# Reading a Nanobody Interface on a DUF2187 Domain, One Swap at a Time

Let's begin with the surface the binder covers. It is a mixed patch: the edges of two strands offer greasy side chains with acids among them, and the loops around them carry many basic residues. The protein is a DUF2187 domain-containing protein from Oenococcus, and the binder is a nanobody. Every structure here is computed, and every verdict on binding is a forecast drawn from how the modelled interface rates; nothing has been measured.

The target sequence: MPLKPNELAEQNSRFRVGDVLLAEPYGGLQHPITGQVERIYEHSLLIEITDNQKDDQITVTEMNHRAVVPMDSVEIIKRGPKPKKTETDDDA

The starting nanobody: QVQLQESGGGLVQAGGSLRLSCAASGSDVSDFPMGWYRQAPGKQREFVAISGLRRIIYAGSVKGRFTISRDNAKNTVYLQMNSLEPEDTAVYYCNVYDEYTQYWGQGTQVTVSA

In silico complex, binder last:
Amino acid sequence: MPLKPNELAEQNSRFRVGDVLLAEPYGGLQHPITGQVERIYEHSLLIEITDNQKDDQITVTEMNHRAVVPMDSVEIIKRGPKPKKTETDDDA
Amino acid sequence: QVQLQESGGGLVQAGGSLRLSCAASGSDVSDFPMGWYRQAPGKQREFVAISGLRRIIYAGSVKGRFTISRDNAKNTVYLQMNSLEPEDTAVYYCNVYDEYTQYWGQGTQVTVSA
Repeated sequence: MPLKPNELAEQNSRFRVGDVLLAEPYGGLQHPITGQVERIYEHSLLIEITDNQKDDQITVTEMNHRAVVPMDSVEIIKRGPKPKKTETDDDA
Repeated sequence: QVQLQESGGGLVQAGGSLRLSCAASGSDVSDFPMGWYRQAPGKQREFVAISGLRRIIYAGSVKGRFTISRDNAKNTVYLQMNSLEPEDTAVYYCNVYDEYTQYWGQGTQVTVSA
């Protein structure tokens, strides 16, 4: 089955699902946020917000702790687990 | 192993300036993000600035007043702090993000008097 556009973008991206990143303020946010990548698009990332400044707490709650952020607005601070593509059997 | 040593903290009057330095040793850190966090008494450690591989990001409370920079030849990151306010009083910590590991310095005290 051919890869969907977002699956192909993820395969070729410098990002991984599970990466933790700092992102510049986006939308109604006043401060940078820390988030974990859930999905990778061509030019943006869906992240779950895992840390935010107190002044942004109401806004983060209204966003349901999720944001779509531009790839050029973030820095990776922790890598997610390596993809398990072409899983080897125990003897591969 | 990376070891980080902060310096440049001190006592300064409100409106004044300080420049913090963080020298890294043990490994070349040129290819890793480096940043600054701070912790005031009784508060959680908070993000201040990061000099990333692709971008520099500042906390909203310091943007326009603080500038992070690097000298990779000296394996060192700096934080220039201008227009200091009493609310900037904290221990300032340098860190480096080595993909899966964070390394932290011991911190340097900055005290801003009214």

Numbers simply count along each chain, not along an antibody scheme.

On the target, L22, A23 and E24 lie on one strand, and V74 to K78 on another. R14, R16, R79 and K82 supply positive charge from the loops, and H31, P32 and Q53 form a further edge.

The binder's CDR2 does much of the work. Its I57 sits against target L22, E24, P32 and E75, and its I50 against L22. Its R55 forms a salt bridge with E24 and hydrogen-bonds to the backbone of D72. The backbones of L53, R54 and R55 all hydrogen-bond to E75. In CDR3, Y97 covers target I77, E99 pairs backbone to backbone with R79, and Y100 hydrogen-bonds to R16 and leans on R79. From the framework, F47 touches L22 and P32, and the backbone of G60 bonds to H31.

This is our first working design.

## Step 1: Y97N with Y100R

Two CDR3 swaps go in together, Y97N and Y100R, and the result is a predicted loss. Binder N97 still touches target I77, but R100 has no steady contact where Y100 had held R16 and R79. The backbone pairing of E99 with R79 goes too. Perhaps a positive side chain is unwelcome beside the target's R16 and R79, though the pair can't be split. The starting design stays.

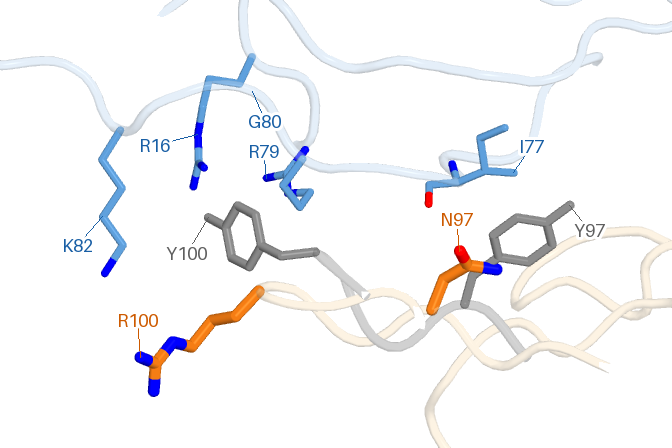
Close-up of Y97N and Y100R with target residues R16, I77, R79, G80 and K82; old side chains are gray, new ones orange and target residues blue. Only one of the repeated predictions is pictured each time, with dashes for its possible hydrogen bonds; the text counts only contacts that most of the models share.

## Step 2: L53Q with Y97L

Next come L53Q in CDR2 and Y97L in CDR3: a predicted loss against the working design. Q53 keeps the backbone hydrogen bond to target E75. L97 trades I77 for I76 and R79, and the side chain of binder Q102 gains a bond to the backbone of I77. Meanwhile E99 loses its hold on R79, which may be part of the cost. Which swap matters more is open, and neither is kept.

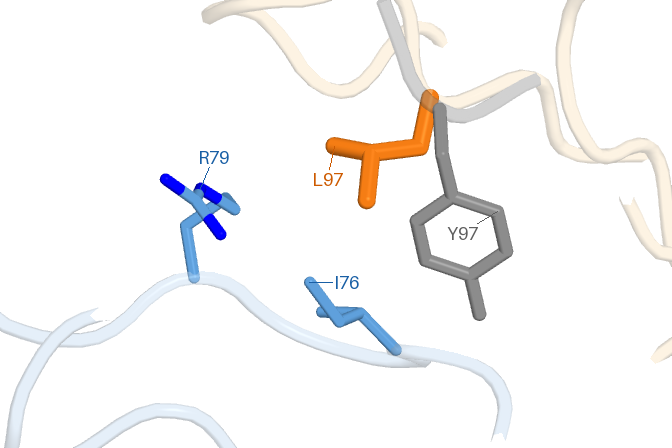
Close-up of Y97L, with the old binder laid onto the new pose and target residues I76 and R79 drawn.

## Step 3: Y97L

Now Y97L goes in alone, and again the model returns a predicted loss. This is instructive, because L97 touches more of the target than Y97 did: I76, I77, K78 and R79. Q102 again bonds to the backbone of I77. But E99 once more lets go of R79, and Y100 shifts from R79 towards R16 and K82. A plausible reading is that leucine, lacking the aromatic ring, fills this spot less well. Y97 stays.

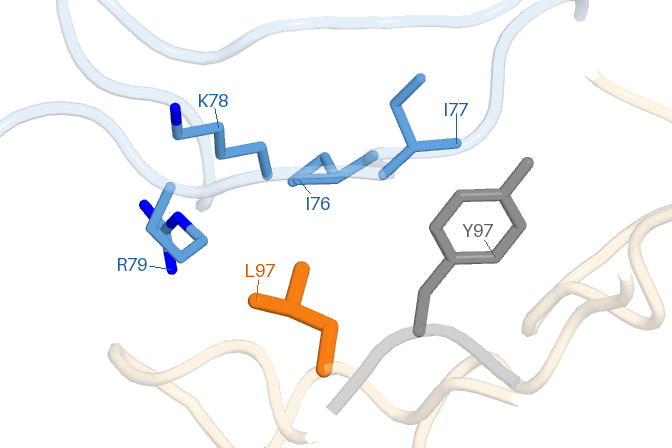
Close-up of Y97L with target residues I76, I77, K78 and R79.

## Step 4: D31G with Y97R

D31G in CDR1 joins Y97R in CDR3, and the outcome is a large predicted loss. The model finds no arrangement it can trust, so there are no new contacts to read. D31 had no steady contact with the target, whereas Y97 covered I77. An arginine there would bring positive charge close to the target's K78 and R79, a possible reason, but D31G may share the blame. Both positions revert.

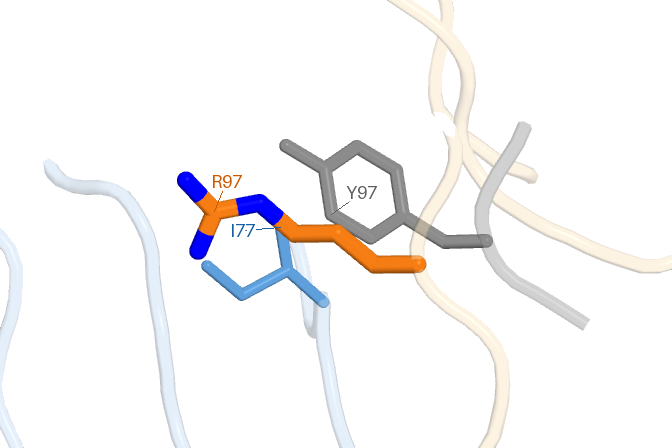
Close-up of Y97R with target residue I77.

## Step 5: I50V with L53Q

Both swaps are in CDR2 this time, I50V and L53Q. It's a predicted loss, and the contacts don't tell us why. V50 still rests on target L22, as I50 did, and Q53 still makes its backbone hydrogen bond to E75. Valine is slightly smaller than isoleucine, and glutamine is polar where leucine is greasy; either could matter. The working design is unchanged.

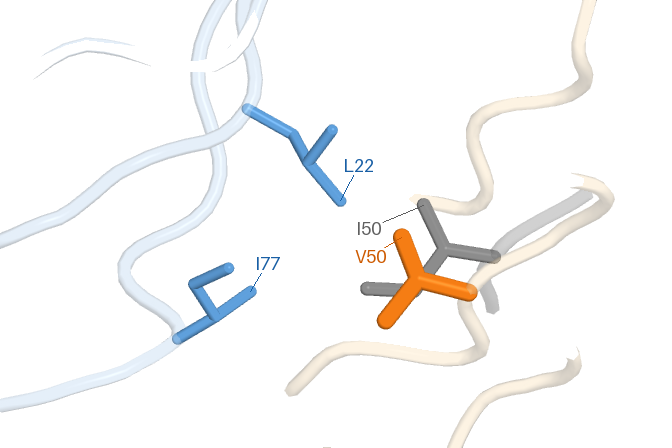
Close-up of I50V with target residues L22 and I77.

## Step 6: T101G

T101G, in CDR3, brings a large predicted loss. Yet T101 has no steady contact with the target, and the variant gives no reliable pose to compare. So direct contacts can't explain this one. Glycine is the most flexible residue, and it may loosen the loop that presents Y97, E99 and Y100. T101 remains.

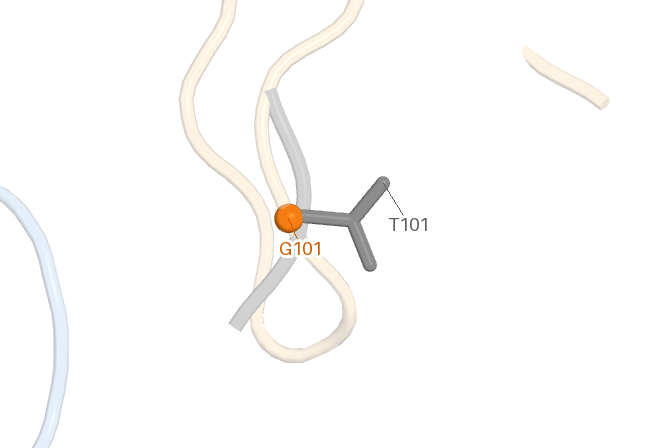
Close-up of T101G, with the variant laid onto the earlier design's pose and no target residue near enough to be drawn.

## Step 7: R54K

In CDR2, R54K keeps the positive charge, and it gives a predicted loss. R54 lies along target R14 despite their like charges, and its backbone hydrogen-bonds to E75. K54 is still near R14, but the close packing and the backbone bond are both gone. Since the charge is the same, charge alone can't account for the drop; the lost contacts are the likelier cause. R54 stays.

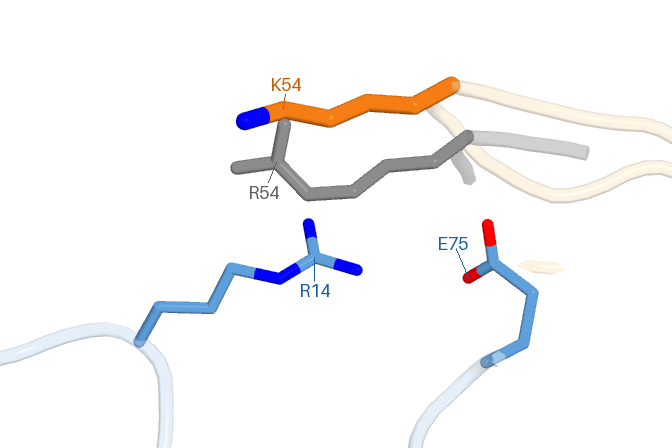
Close-up of R54K with target residues R14 and E75.

## Step 8: R54P

The same position now takes proline, R54P, for a large predicted loss. No dependable pose emerges, so we can only reason from what R54 was doing: lying against target R14 and bonding through its backbone to E75. Proline's ring stiffens the backbone, which may not suit a stretch that bonds through its backbone. R54 is retained.

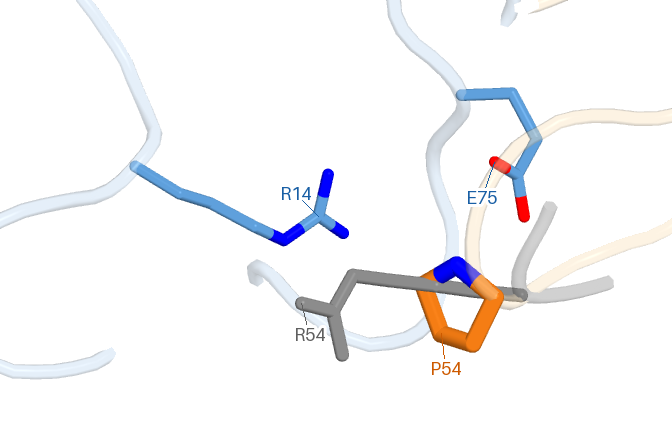
Close-up of R54P with target residues R14 and E75.

## Step 9: I50L

I50L, in CDR2, is a predicted gain over the working design. I50 rested on target L22 alone; L50 keeps that contact and adds one with E75. The two side chains are equally greasy and equal in size but differently branched, so shape is the likely difference. L50 is carried forward, and the working design now has it.

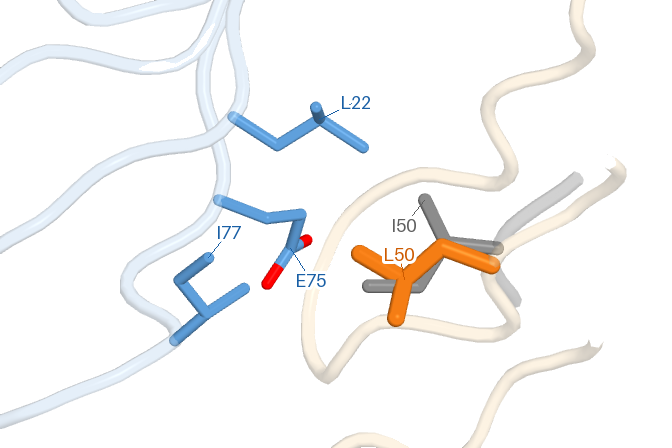
Close-up of I50L with target residues L22, E75 and I77.

## Step 10: L50R with L53I

On that new background, L50R and L53I go in together, and the model predicts a large loss. It offers no credible pose. L50 had been sitting on target L22 and E75, and L53 had been bonding to E75 through its backbone. Putting a charged arginine where a greasy side chain meets L22 is a reasonable suspect, but L53I isn't cleared. L50 and L53 both stay.

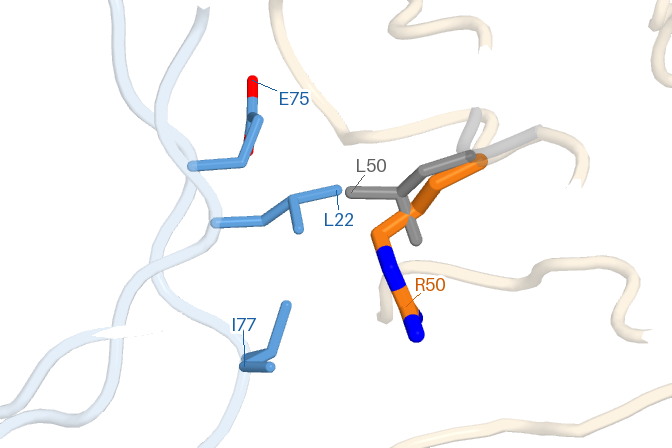
Close-up of L50R, with the variant laid onto the earlier design's pose and target residues L22, E75 and I77 drawn.

## Step 11: I57V

I57V trims a CDR2 side chain by a single carbon, and the predicted loss is large. V57 still meets target L22, E24 and P32 but no longer E75, and neighbouring R55 drops its packing against D72. The smaller side chain probably fills the space less completely, though so big a fall is more than these few contacts explain. I57 is kept.

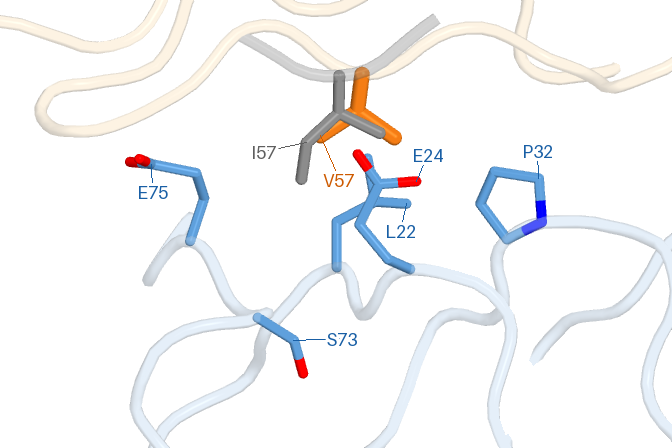
Close-up of I57V with target residues L22, E24, P32, S73 and E75.

## Step 12: R55V with I56V

Two CDR2 neighbours change, R55V and I56V, and this is a predicted gain. On contacts alone it surprises: R55 gives up its salt bridge with target E24 and its bond to the backbone of D72. V55 keeps S73, E75 and the backbone bond to E75. Residue 56 only grazes E24 before and after. I57 swaps E75 for A23, so its touch on E75 isn't essential. Perhaps arginine paid too much in lost water for its polar contacts. The swaps aren't separated, and both V55 and V56 join the working design.

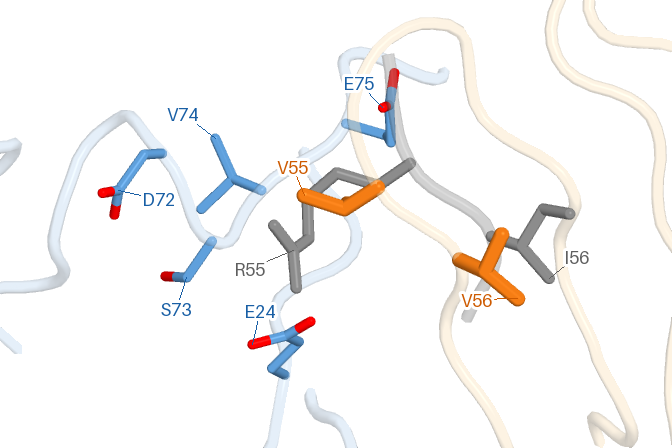
Close-up of R55V and I56V with target residues E24, D72, S73, V74 and E75.

## Step 13: V55K with Y97N

V55K returns a positive charge to CDR2 while Y97N changes CDR3, and together they give a predicted loss. K55 forms a salt bridge with target E24 and bonds to the backbone of D72, much as R55 did. L50 also gains I77, and N97 still touches I77. More contacts, then, but no better forecast. The cost of burying a charge could again be at work, yet N97 may be responsible instead. V55 and Y97 remain.

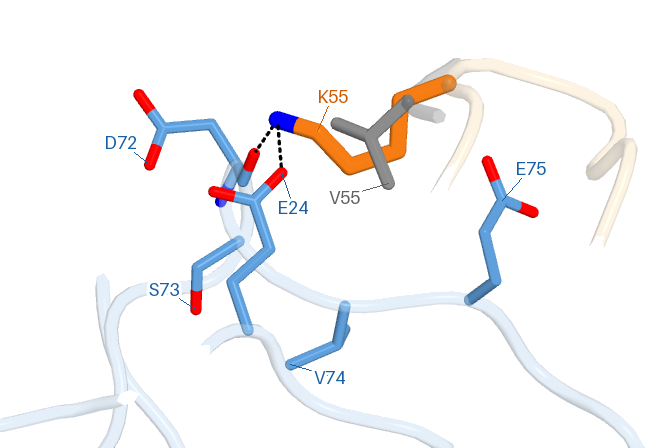
Close-up of V55K with target residues E24, D72, S73, V74 and E75.

## Step 14: Y100D

With Y100D in CDR3, we see a predicted loss. On charge alone, an acid might seem apt near the target's R16, R79 and K82. But D100 only grazes R79, and the hydrogen bond to R16 is gone. Aspartate is much shorter than tyrosine and has no ring, so it probably can't cover the same ground. Y100 stays.

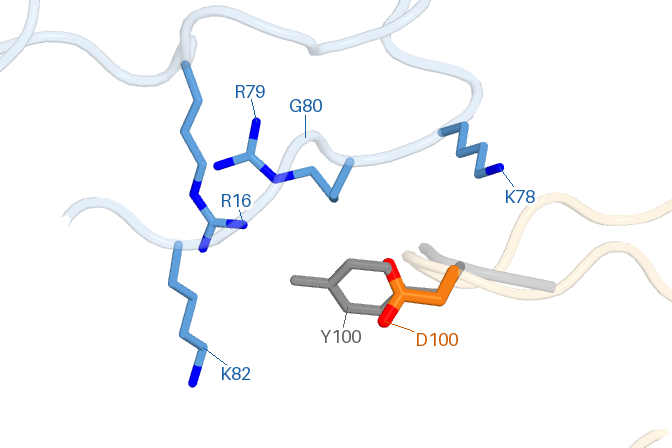
Close-up of Y100D with target residues R16, K78, R79, G80 and K82.

## Step 15: G52K

G52K, also in CDR2, leaves the forecast about level with the working design. G52 merely brushed target E75. K52 touches L22, hydrogen-bonds to T34 and forms a salt bridge with D51, but the whole binder sits differently in this model. These contacts therefore belong to another pose, and their benefit may be offset elsewhere. With no predicted gain, G52 is kept.

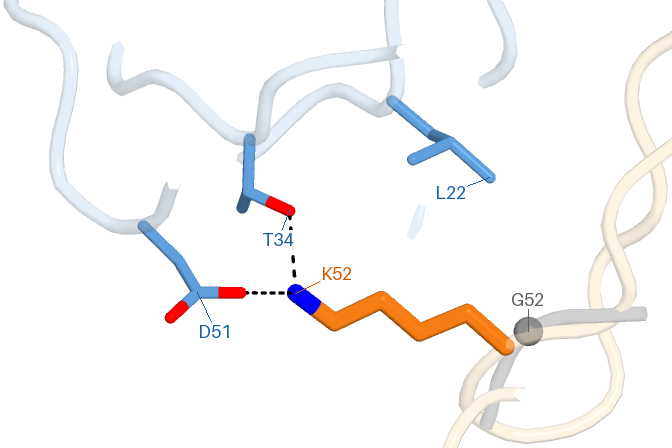
Close-up of G52K, with the old binder laid onto the new pose and target residues L22, T34 and D51 drawn.

## Step 16: R54D

Position 54 comes round again with R54D, and the predicted loss is large. On paper, a negative charge facing target R14 looks attractive. The model, however, gives no pose worth trusting, so the contacts can't say what fails. What we do know is that R54 had packed along R14 and bonded through its backbone to E75. R54 holds its place.

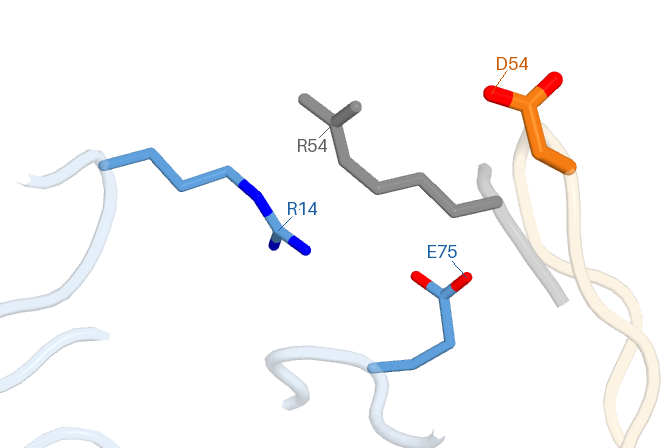
Close-up of R54D, with the variant laid onto the earlier design's pose and target residues R14 and E75 drawn.

## Step 17: A59L

A59L, near the end of CDR2, earns a predicted gain. A59 had only a faint touch on target P32, while L59 reaches H31 and Q53. A larger greasy side chain probably covers surface that alanine left open. L59 is carried forward alongside L50, V55 and V56.

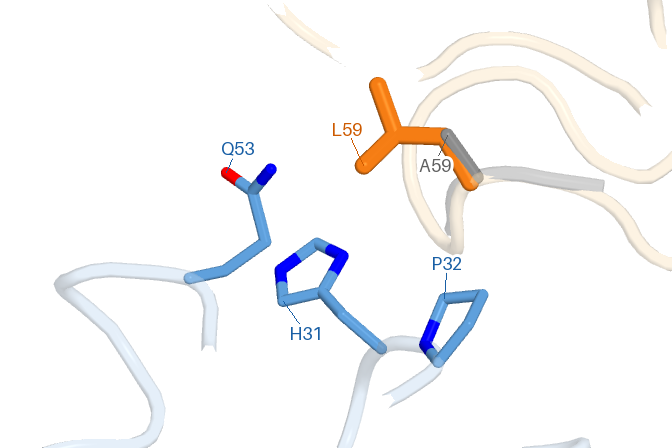
Close-up of A59L with target residues H31, P32 and Q53.

## Step 18: I57T

Finally, I57T in CDR2: a large predicted loss. I57 was resting on target L22, A23, E24 and P32, and T57 keeps only P32. Threonine is smaller and more polar, a likely poor match for this greasy contact. I57 stays.

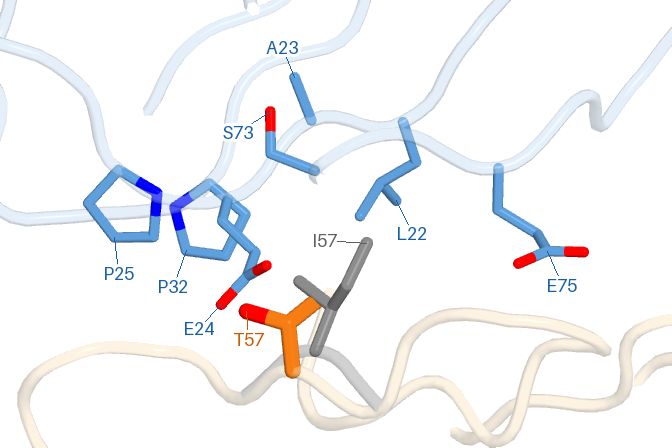
Close-up of I57T with target residues L22, A23, E24, P25, P32, S73 and E75.

## The design we end with

The overall best is the step 17 design, carrying I50L, R55V, I56V and A59L. Against the start it is a large predicted gain, with a confidently modelled interface.

The final nanobody: QVQLQESGGGLVQAGGSLRLSCAASGSDVSDFPMGWYRQAPGKQREFVALSGLRVVIYLGSVKGRFTISRDNAKNTVYLQMNSLEPEDTAVYYCNVYDEYTQYWGQGTQVTVSA

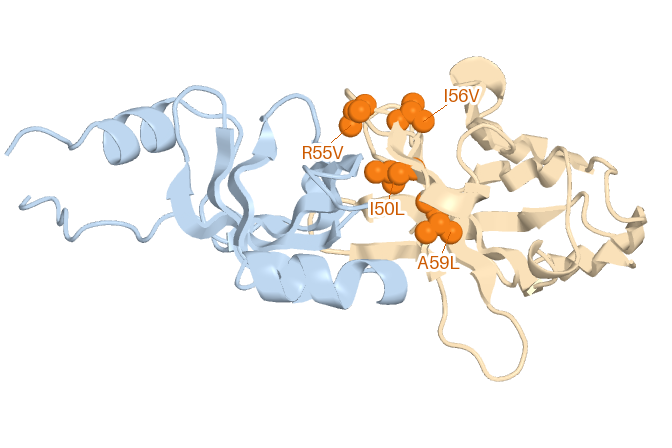
The whole final complex, target pale blue and binder pale orange, with the side chains that differ from the start as orange spheres.

## What this target wants from a binder

The predictions favor a greasy CDR2 core against the target's L22 and its neighbours. Position 57 is the strictest: isoleucine is favored, and both valine and threonine bring large losses. At 50, leucine is preferred to isoleucine; valine and arginine were tried only in losing pairs.

At 55, valine does well beside S73 and E75, even without the salt bridge to E24. That lesson is provisional, since it arrived with I56V, and lysine's return came with Y97N. At 59, a larger greasy side chain is favored over alanine, near H31 and Q53.

Arginine is favored at 54, where lysine, proline and aspartate all lose. Its contacts with R14 and E75 seem to matter more than its charge.

In CDR3, the predictions favor tyrosine at 97 over I77: leucine loses on its own, while asparagine and arginine lose in company. They favor tyrosine at 100 too, beside R16 and R79, where aspartate loses alone and arginine in a pair. T101 is best left alone, even though it has no steady contact.

So what should we avoid? Shrinking the side chain at 57, changing R54, and counting contacts as if each one were a benefit. Several swaps here gain contacts and still lose ground in the forecast.